The target is a bacterial DUF1905 domain-containing protein.

Target sequence: MAKTASKIRFKAKLLQPAEADSWTFLTLPKEVSAKLPSRSMTAVEGTINGFAFRATLQPDGEGSHWLKVEREMSEAAGAKAGDIVVLEIAPAAEEVQLRSVVQRRRHHDHQRKEHRTPSSLSG

Starting minibinder: SRIIYRLRRVARRVGSRRLYRVVRRVEGVSEREIRRVFRDSDRRPPSDEALQVILYLLLQRLEQ

Folding the sequences together gives this model.
């Protein structure tokens, strides 16, 4: 079932600042940034070479955004600095979903495990 | 990190002038634009990564 929030697909080159040990970044084309709800910090979710992620885009000083790509994410995408990657992104919802996971406890059957602590996922 | 440390040291010692000299190699970029990025971090200091990325992009413009 197609969602009303459209994903935006684009290609970008992974870049690595001289002092970055393991992380990389990429910038969004200006026309992609123009479709997002903000030119400043913007939460997004989507895929990079098919690998799912959620992150917050940051302003790049030129009217667009940049995305930090951690080593784990670039490795999962099979890409390194200098490579072109394909992204599909959409604005992310607020963090309401974390609350619903915690709220599963309205059960009359008492769970021993309060679940798994919601382990924080880096990225 | 080293870039943010250098930028902060220069800003403290000479105000804006040394930052301006660094960015003059990239046409059309001024200290005001760098400070705008800093203010867009909502009065929080920019992260080291943000400064490294901005500096990278400024220098990349010079190569075009």
């Amino acid at each position: 079932m197609a969602k009303t929030a459209s994903k935006i697909r684009f290609k970008a080159k992974l870049l690595q600042p001289a002092e970055a040990d393991s992380w990389t970044f990429l910038t969004l084309p200006k026309e992609v940034s123009a479709k997002l709800p903000s030119r400043s910090m913007t939460a997004v979710e989507g895929t990079i070479n098919g690998f799912a992620f959620r992150a917050t885009l940051q302003p790049d000083g030129e009217g667009s955004h940049w995305l930090k790509v951690e080593r784990e994410m670039s490795e999962a995408a099979g890409a390194k600095a200098g490579d072109i990657v394909v992204l599909e992104i959409a604005p992310a919802a607020e963090e309401v979903q974390l609350r619903s996971v915690v709220q599963r406890r309205r059960h009359h059957d008492h769970q021993r495990k309060e679940h798994r602590t919601p382990s924080s996922l880096s990225g | 990190s080293r870039i943010i440390y250098r930028l902060r040291r220069v800003a403290r010692r000479v105000g804006s002038r040394r930052l301006y000299r660094v960015v003059r190699r990239v046409e059309g970029v001024s200290e005001r634009e760098i400070r705008r990025v800093f203010r867009d971090s909502d009065r929080r200091p920019p992260s080291d990564e943000a400064l490294q990325v901005i500096l990278y992009l400024l220098l990349q413009r010079l190569e075009q």

Nothing here is measured: structures and effects on binding are all computational predictions.

## Round 1

The binder gets histidine in place of Ser1, tyrosine in place of Glu49 and methionine in place of Val53. Ser1 has no lasting target contact. In helix 4, Glu49 lies against the target's Trp23 and forms a salt bridge with its Lys68, while Val53 nestles among target Trp23, Phe25 and Trp66.

The trio is predicted to destabilize the complex severely, and the start remains the baseline. No reliable binding arrangement emerges. Losing the charge pair or crowding the aromatic patch could each be responsible.

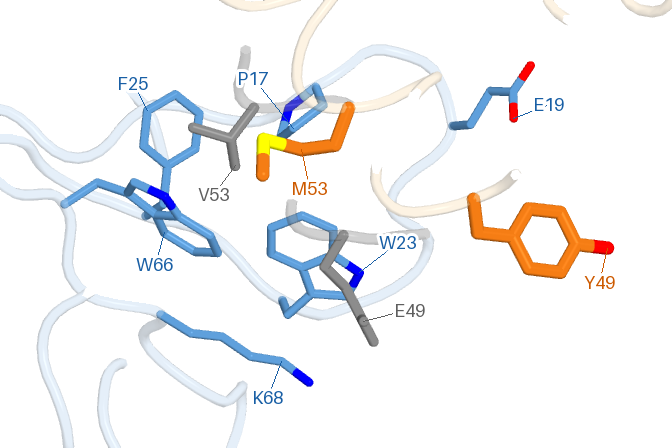
Binder Tyr49 and Met53 near target Trp23, Phe25, Trp66 and Lys68, with old side chains gray, new ones orange and target residues blue. In every panel, a dashed line is a polar contact in that particular model; a bond that most other predictions lack is treated as absent in the text.

## Round 2

Arginine goes in place of the binder's Ser1, a terminal residue with no target partner.

The calculation finds little difference, so serine stays. The binder shifts its position, but arginine finds no partner either.

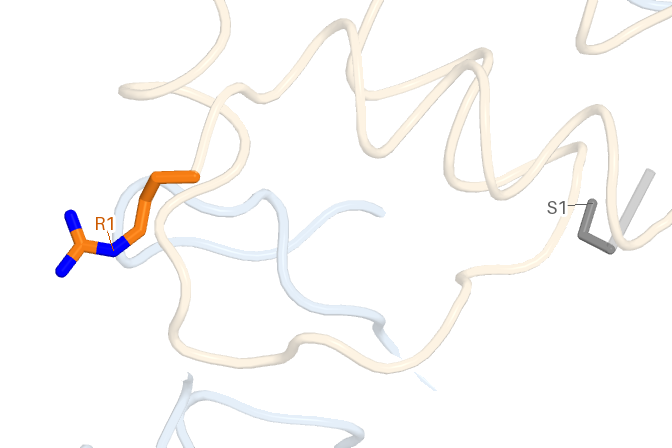
Arginine in place of binder Ser1, with no target residue nearby.

## Round 3

The same unengaged position takes alanine in place of Ser1.

This is predicted to be harmless, and the baseline stands. The binder again moves without engaging position 1, which suggests that side chain matters little.

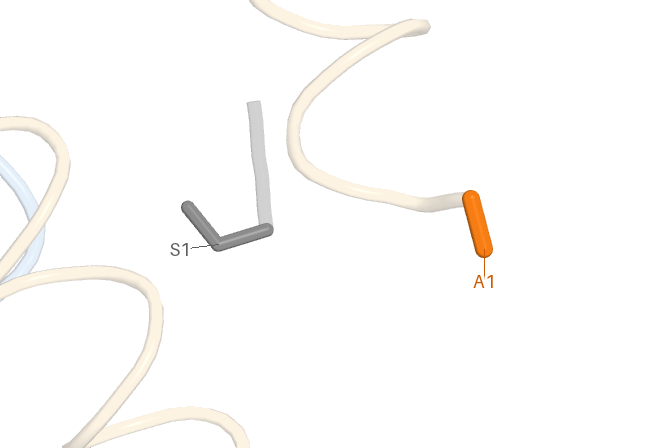
Alanine in place of binder Ser1, with no target residue nearby.

## Round 4

The only change is tyrosine in place of binder Glu49, the partner of target Trp23 and Lys68.

It is predicted to bind worse and is dropped. The binder's placement becomes uncertain, probably because a bulky, neutral ring cannot replace the carboxylate's attraction to lysine. This may account for part of round 1's larger loss.

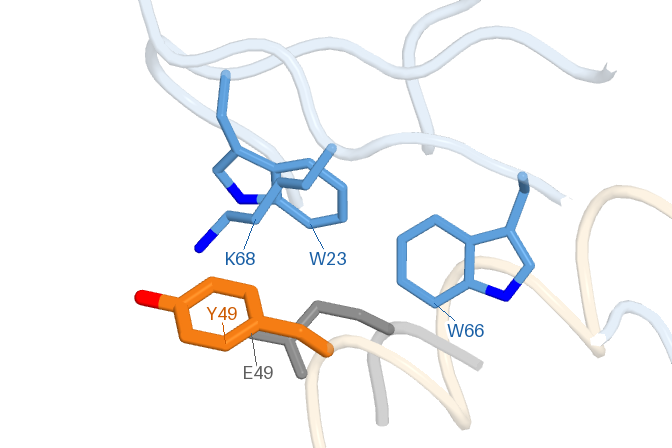
Tyrosine in place of binder Glu49, beside target Trp23, Trp66 and Lys68.

## Round 5

The binder takes phenylalanine in place of Arg6, tryptophan in place of Glu49 and phenylalanine in place of Val53. Arg6 only grazes target Glu19, while the other two meet the target's aromatic patch and Lys68.

The set is strongly disfavored by the calculation and discarded. No dependable geometry results. As in round 1, the salt bridge is removed and position 53 enlarged, so the large rings may simply not fit.

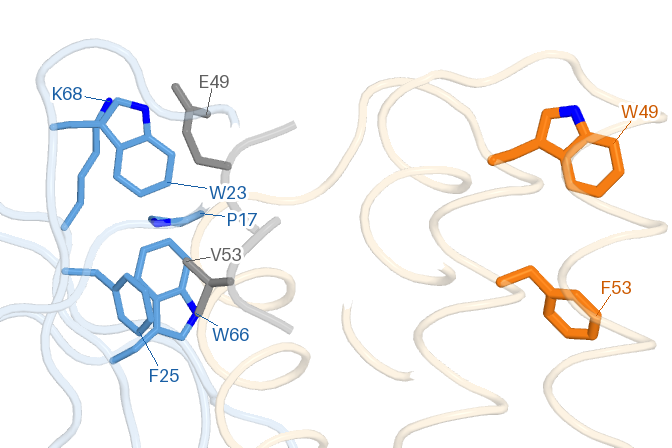
Binder Trp49 and Phe53 near target Trp23, Phe25, Trp66 and Lys68.

## Round 6

This round puts aspartate in place of binder Ile3, glutamine in place of Ile54 and leucine in place of Tyr56. Ile3 is unengaged, Ile54 brushes target Asp60, and Tyr56 covers target Leu15, Gln16, Pro17 and Phe25.

The variant comes out behind in the prediction and is set aside. Its docking is unclear. Leucine may cover less surface than tyrosine, but replacing isoleucines with polar residues could also loosen the binder's fold.

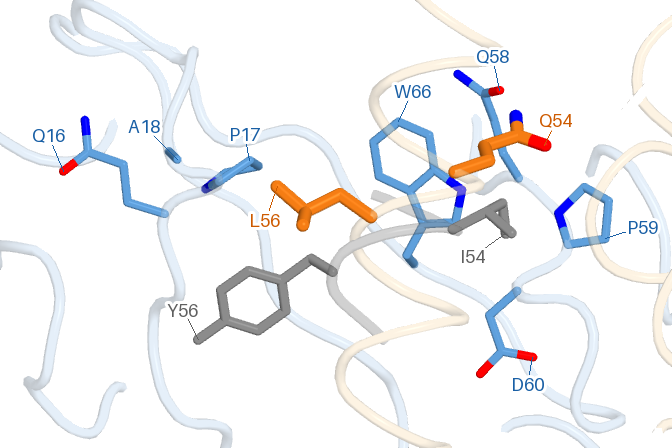
Binder Leu56 and Gln54 near target Gln16, Pro17, Asp60 and Trp66.

## Round 7

Lysine goes in place of binder Arg2, which makes no steady contact from helix 1.

Predicted binding is essentially unchanged, and arginine stays. Although the binder repositions, lysine keeps the charge and likewise stays off the target.

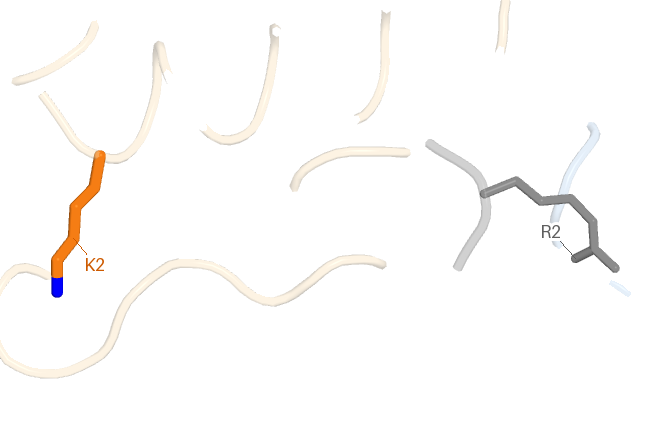
Lysine in place of binder Arg2, with no target residue nearby.

## Round 8

The binder receives leucine in place of Val26 and phenylalanine in place of Gln52. Val26, in helix 2, has no target partner, while Gln52 rests on target Pro17.

The pair is predicted to stabilize the complex and becomes the baseline. Phe52 keeps Pro17 and also reaches target Glu19 and Trp23, and as the binder resettles, its Val14 meets Glu19 too. An aromatic ring plausibly suits the proline and tryptophan surfaces. Leu26 stays off the target, though an indirect contribution cannot be excluded.

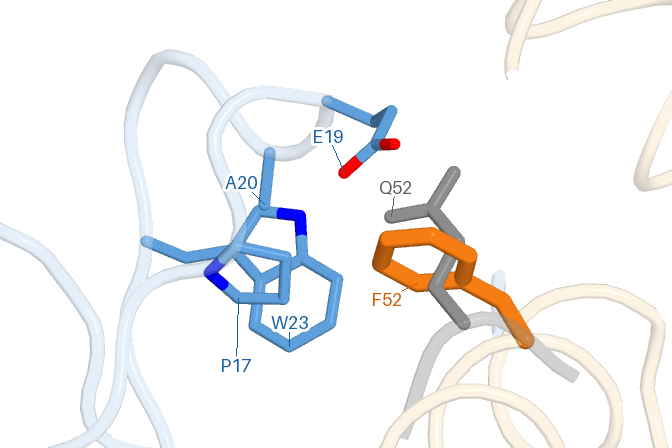
Phenylalanine in place of binder Gln52, beside target Pro17, Glu19 and Trp23.

## Round 9

Arginine goes in place of binder Leu19, a helix 2 residue in slight contact with target Glu19.

The change is predicted to be harmful, so leucine stays. Despite the opposite charges, arginine forms no lasting pair with the glutamate. Leucine may instead be needed to pack the binder's helices.

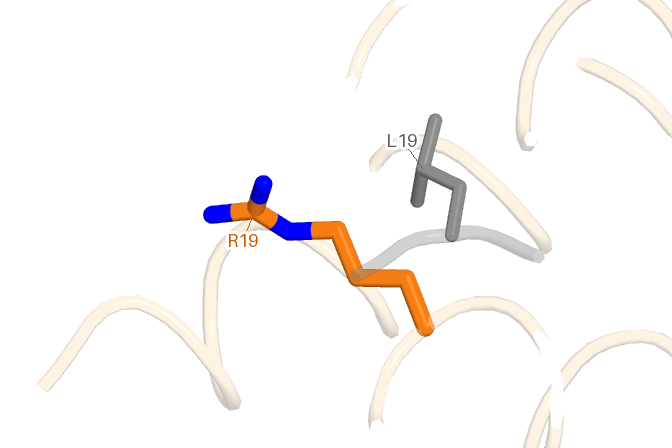
Arginine in place of binder Leu19, with no target residue nearby.

## Round 10

Helix 4 takes threonine in place of Ala50, which lightly touches target Gln58 and Trp66.

This is predicted to bind better and joins the baseline. Thr50 both presses against Trp66 and hydrogen-bonds to it, so its compact mix of methyl and hydroxyl likely fits well here. Binder Glu49 trades target Trp23 for Trp66, while binder Arg44 and Ile54 reach target Met41 and Gly61, respectively.

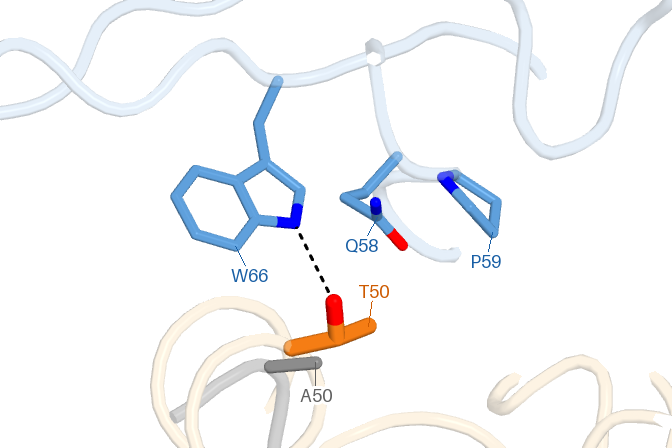
Threonine in place of binder Ala50, beside target Gln58, Pro59 and Trp66.

## Round 11

The binder gets isoleucine in place of Arg25, phenylalanine in place of Pro46 and arginine in place of Gln60. None of the old residues holds a target contact.

Together they are favored by the calculation, and all enter the baseline. Phe46, in the loop before helix 4, lies on target Pro59, and Arg60 leans on target Leu15, while Ile25 stays unengaged. Larger side chains probably extend the interface at both ends of the helix, but their separate contributions are unknown.

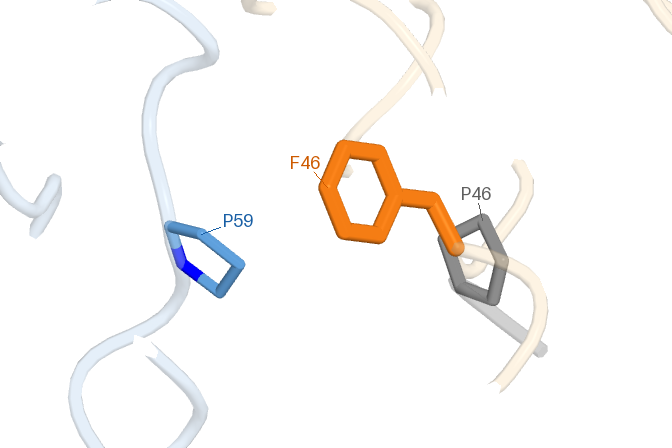
Phenylalanine in place of binder Pro46, beside target Pro59.

## Round 12

Glycine goes in place of binder Arg43, a loop residue with no steady hold on the target.

The variant falls far behind in the prediction and is dropped. Gly43 makes no contact either, but binder Val14 and Ser16 both lose target Glu19, including Ser16's hydrogen bond, while binder Arg13 meets target Ala18. The effect looks indirect, perhaps arising from a more flexible loop.

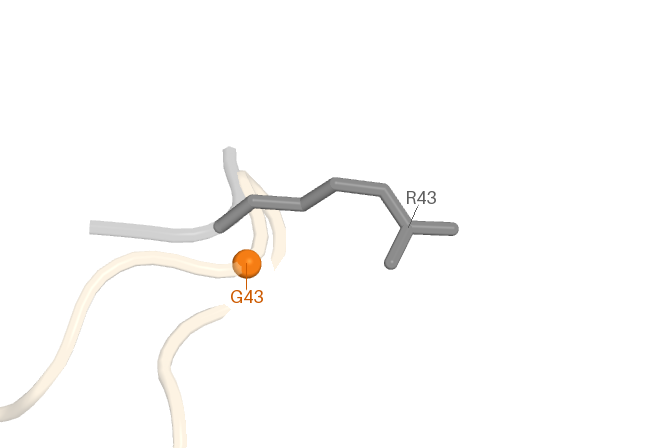
Glycine in place of binder Arg43, with no target residue nearby.

## Round 13

The changes are tryptophan in place of binder Asp40, which hydrogen-bonds to target Ser40, and leucine in place of binder Arg61, which forms a salt bridge with target Glu62.

The pair is predicted to bind worse and is not kept. Trp40 finds no partner, Leu61 only skims Glu62, and binder Val53 loses target Trp23. Binder Arg18 gains a salt bridge to target Glu19, but binder Arg39 approaches the target's like-charged Arg39. Losing two polar links probably outweighs the gain.

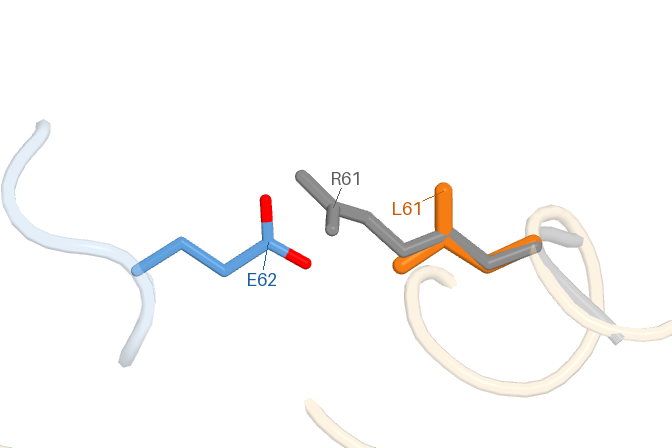
Leucine in place of binder Arg61, near target Glu62.

## Round 14

The binder takes leucine in place of Ile4, serine in place of Val14 and glycine in place of Arg43. Only Val14 touches the target, at Glu19.

The combination is predicted to be very harmful, leaving the baseline as it is. None of the new residues makes contact, and binder Ser16 loses Glu19, which binder Arg6 and Arg9 take up instead. Given round 12, the glycine could suffice to explain this.

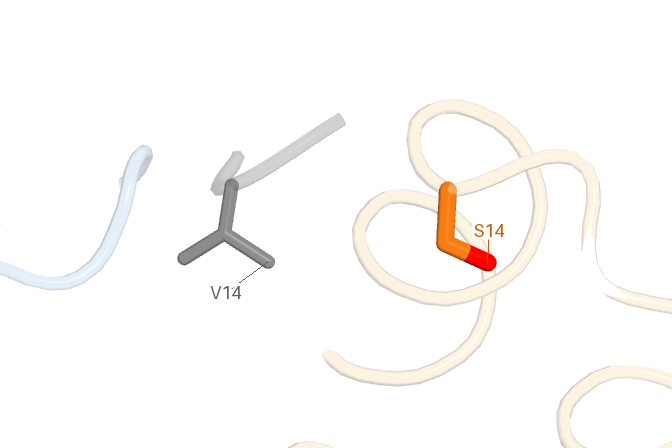
Serine in place of binder Val14, with no target residue nearby.

## Round 15

Leucine in place of the binder's unengaged Ile4 is now tried alone.

It comes out about level in the prediction, and isoleucine stays. The similar leucine also makes no contact, so it is unlikely to have driven round 14's loss.

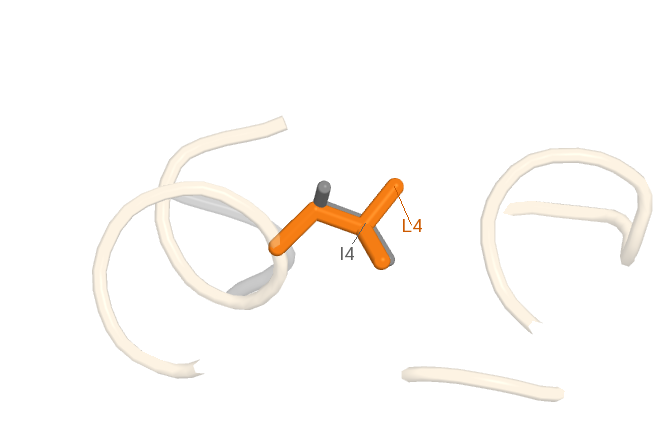
Leucine in place of binder Ile4, with no target residue nearby.

## Round 16

The binder gets serine in place of Val14, a neighbor of target Glu19, and glycine in place of the unengaged Arg43.

This is predicted to destabilize the complex greatly and is discarded. The binder shifts, and its residues 14, 16 and 52 all lose Glu19. Every Gly43 variant gives up the Ser16 hydrogen bond, again pointing to a supporting role for Arg43.

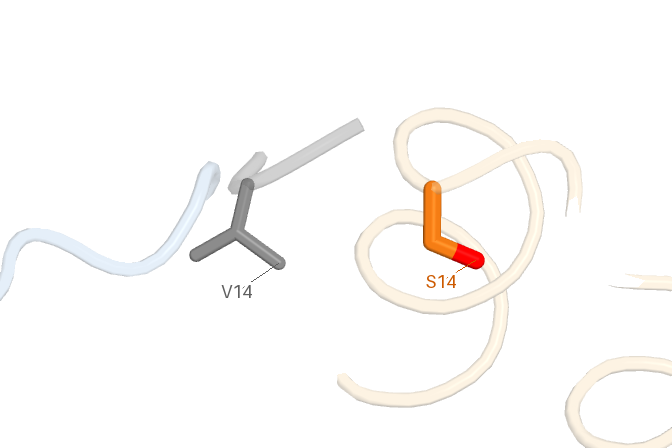
Serine in place of binder Val14, with no target residue nearby.

## Round 17

Here the binder has tyrosine in place of Arg2, serine in place of Val14 and valine in place of Arg35. Neither arginine engages the target, while Val14 rests on its Glu19.

The calculation disfavors the set, and the baseline holds. With Arg43 present, Ser14 still touches Glu19, and the other two new residues remain unengaged. The contacts do not explain the loss.

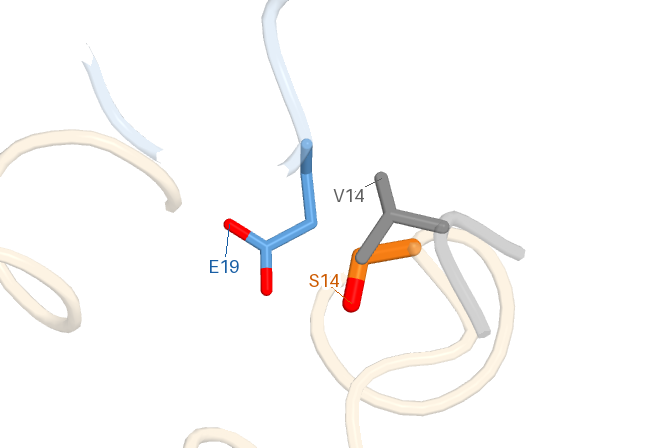
Serine in place of binder Val14, beside target Glu19.

## Round 18

The changes are valine in place of binder Arg35, unengaged in helix 3, and arginine in place of binder Asp42, a loop residue grazing target Ser40.

The pair is predicted to bind much worse and is dropped. Neither new residue holds the target. Reversing a charge in an arginine-rich loop may distort it, but valine, a poor helix former also present in round 17, could contribute.

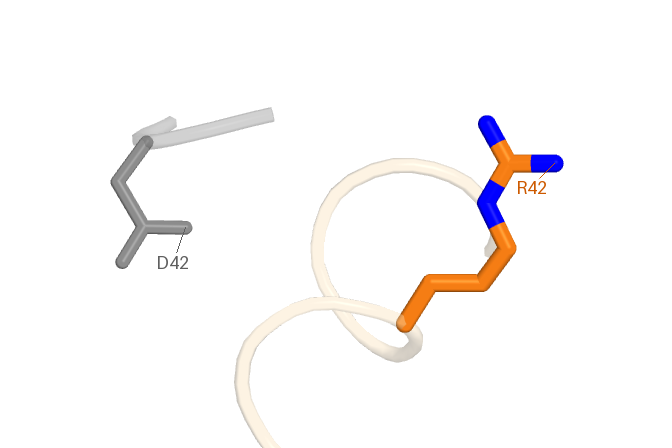
Arginine in place of binder Asp42, with no target residue nearby.

## The resulting design

The best design is the baseline from round 11, carrying Ile25, Leu26, Phe46, Thr50, Phe52 and Arg60. It comes out far ahead of the start in the prediction, with a confidently modelled interface.

Final sequence: SRIIYRLRRVARRVGSRRLYRVVRILEGVSEREIRRVFRDSDRRPFSDETLFVILYLLLRRLEQ

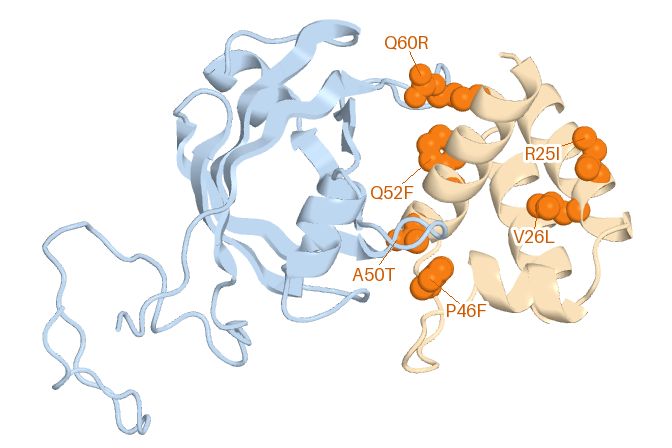
The final complex, with the target pale blue, the binder pale orange and side chains differing from the start as orange spheres.

## What this target wants

The predictions favor a helix laid across the target's Trp23, Phe25 and Trp66. On the binder, that means compact Val53 at the center, Leu57 against target Phe25 and Thr27, and small, hydrogen-bonding Thr50 at Trp66. The favored design also sets aromatic rings against prolines, with Phe52 and Tyr56 at target Pro17 and Phe46 at target Pro59, while its long Arg60 reaches target Leu15. Only Thr50's benefit is shown in isolation.

Around this core, the calculations favor keeping the polar pairs: binder Glu49 with target Lys68, binder Arg61 with target Glu62, binder Asp40 with target Ser40, and binder Ser16 with target Glu19.

They argue against tyrosine at binder position 49, arginine at 19 and especially glycine at 43, even though that residue has no steady target contact. Larger residues at 53 and arginine at 42 are also suspect, although they appear only alongside other changes.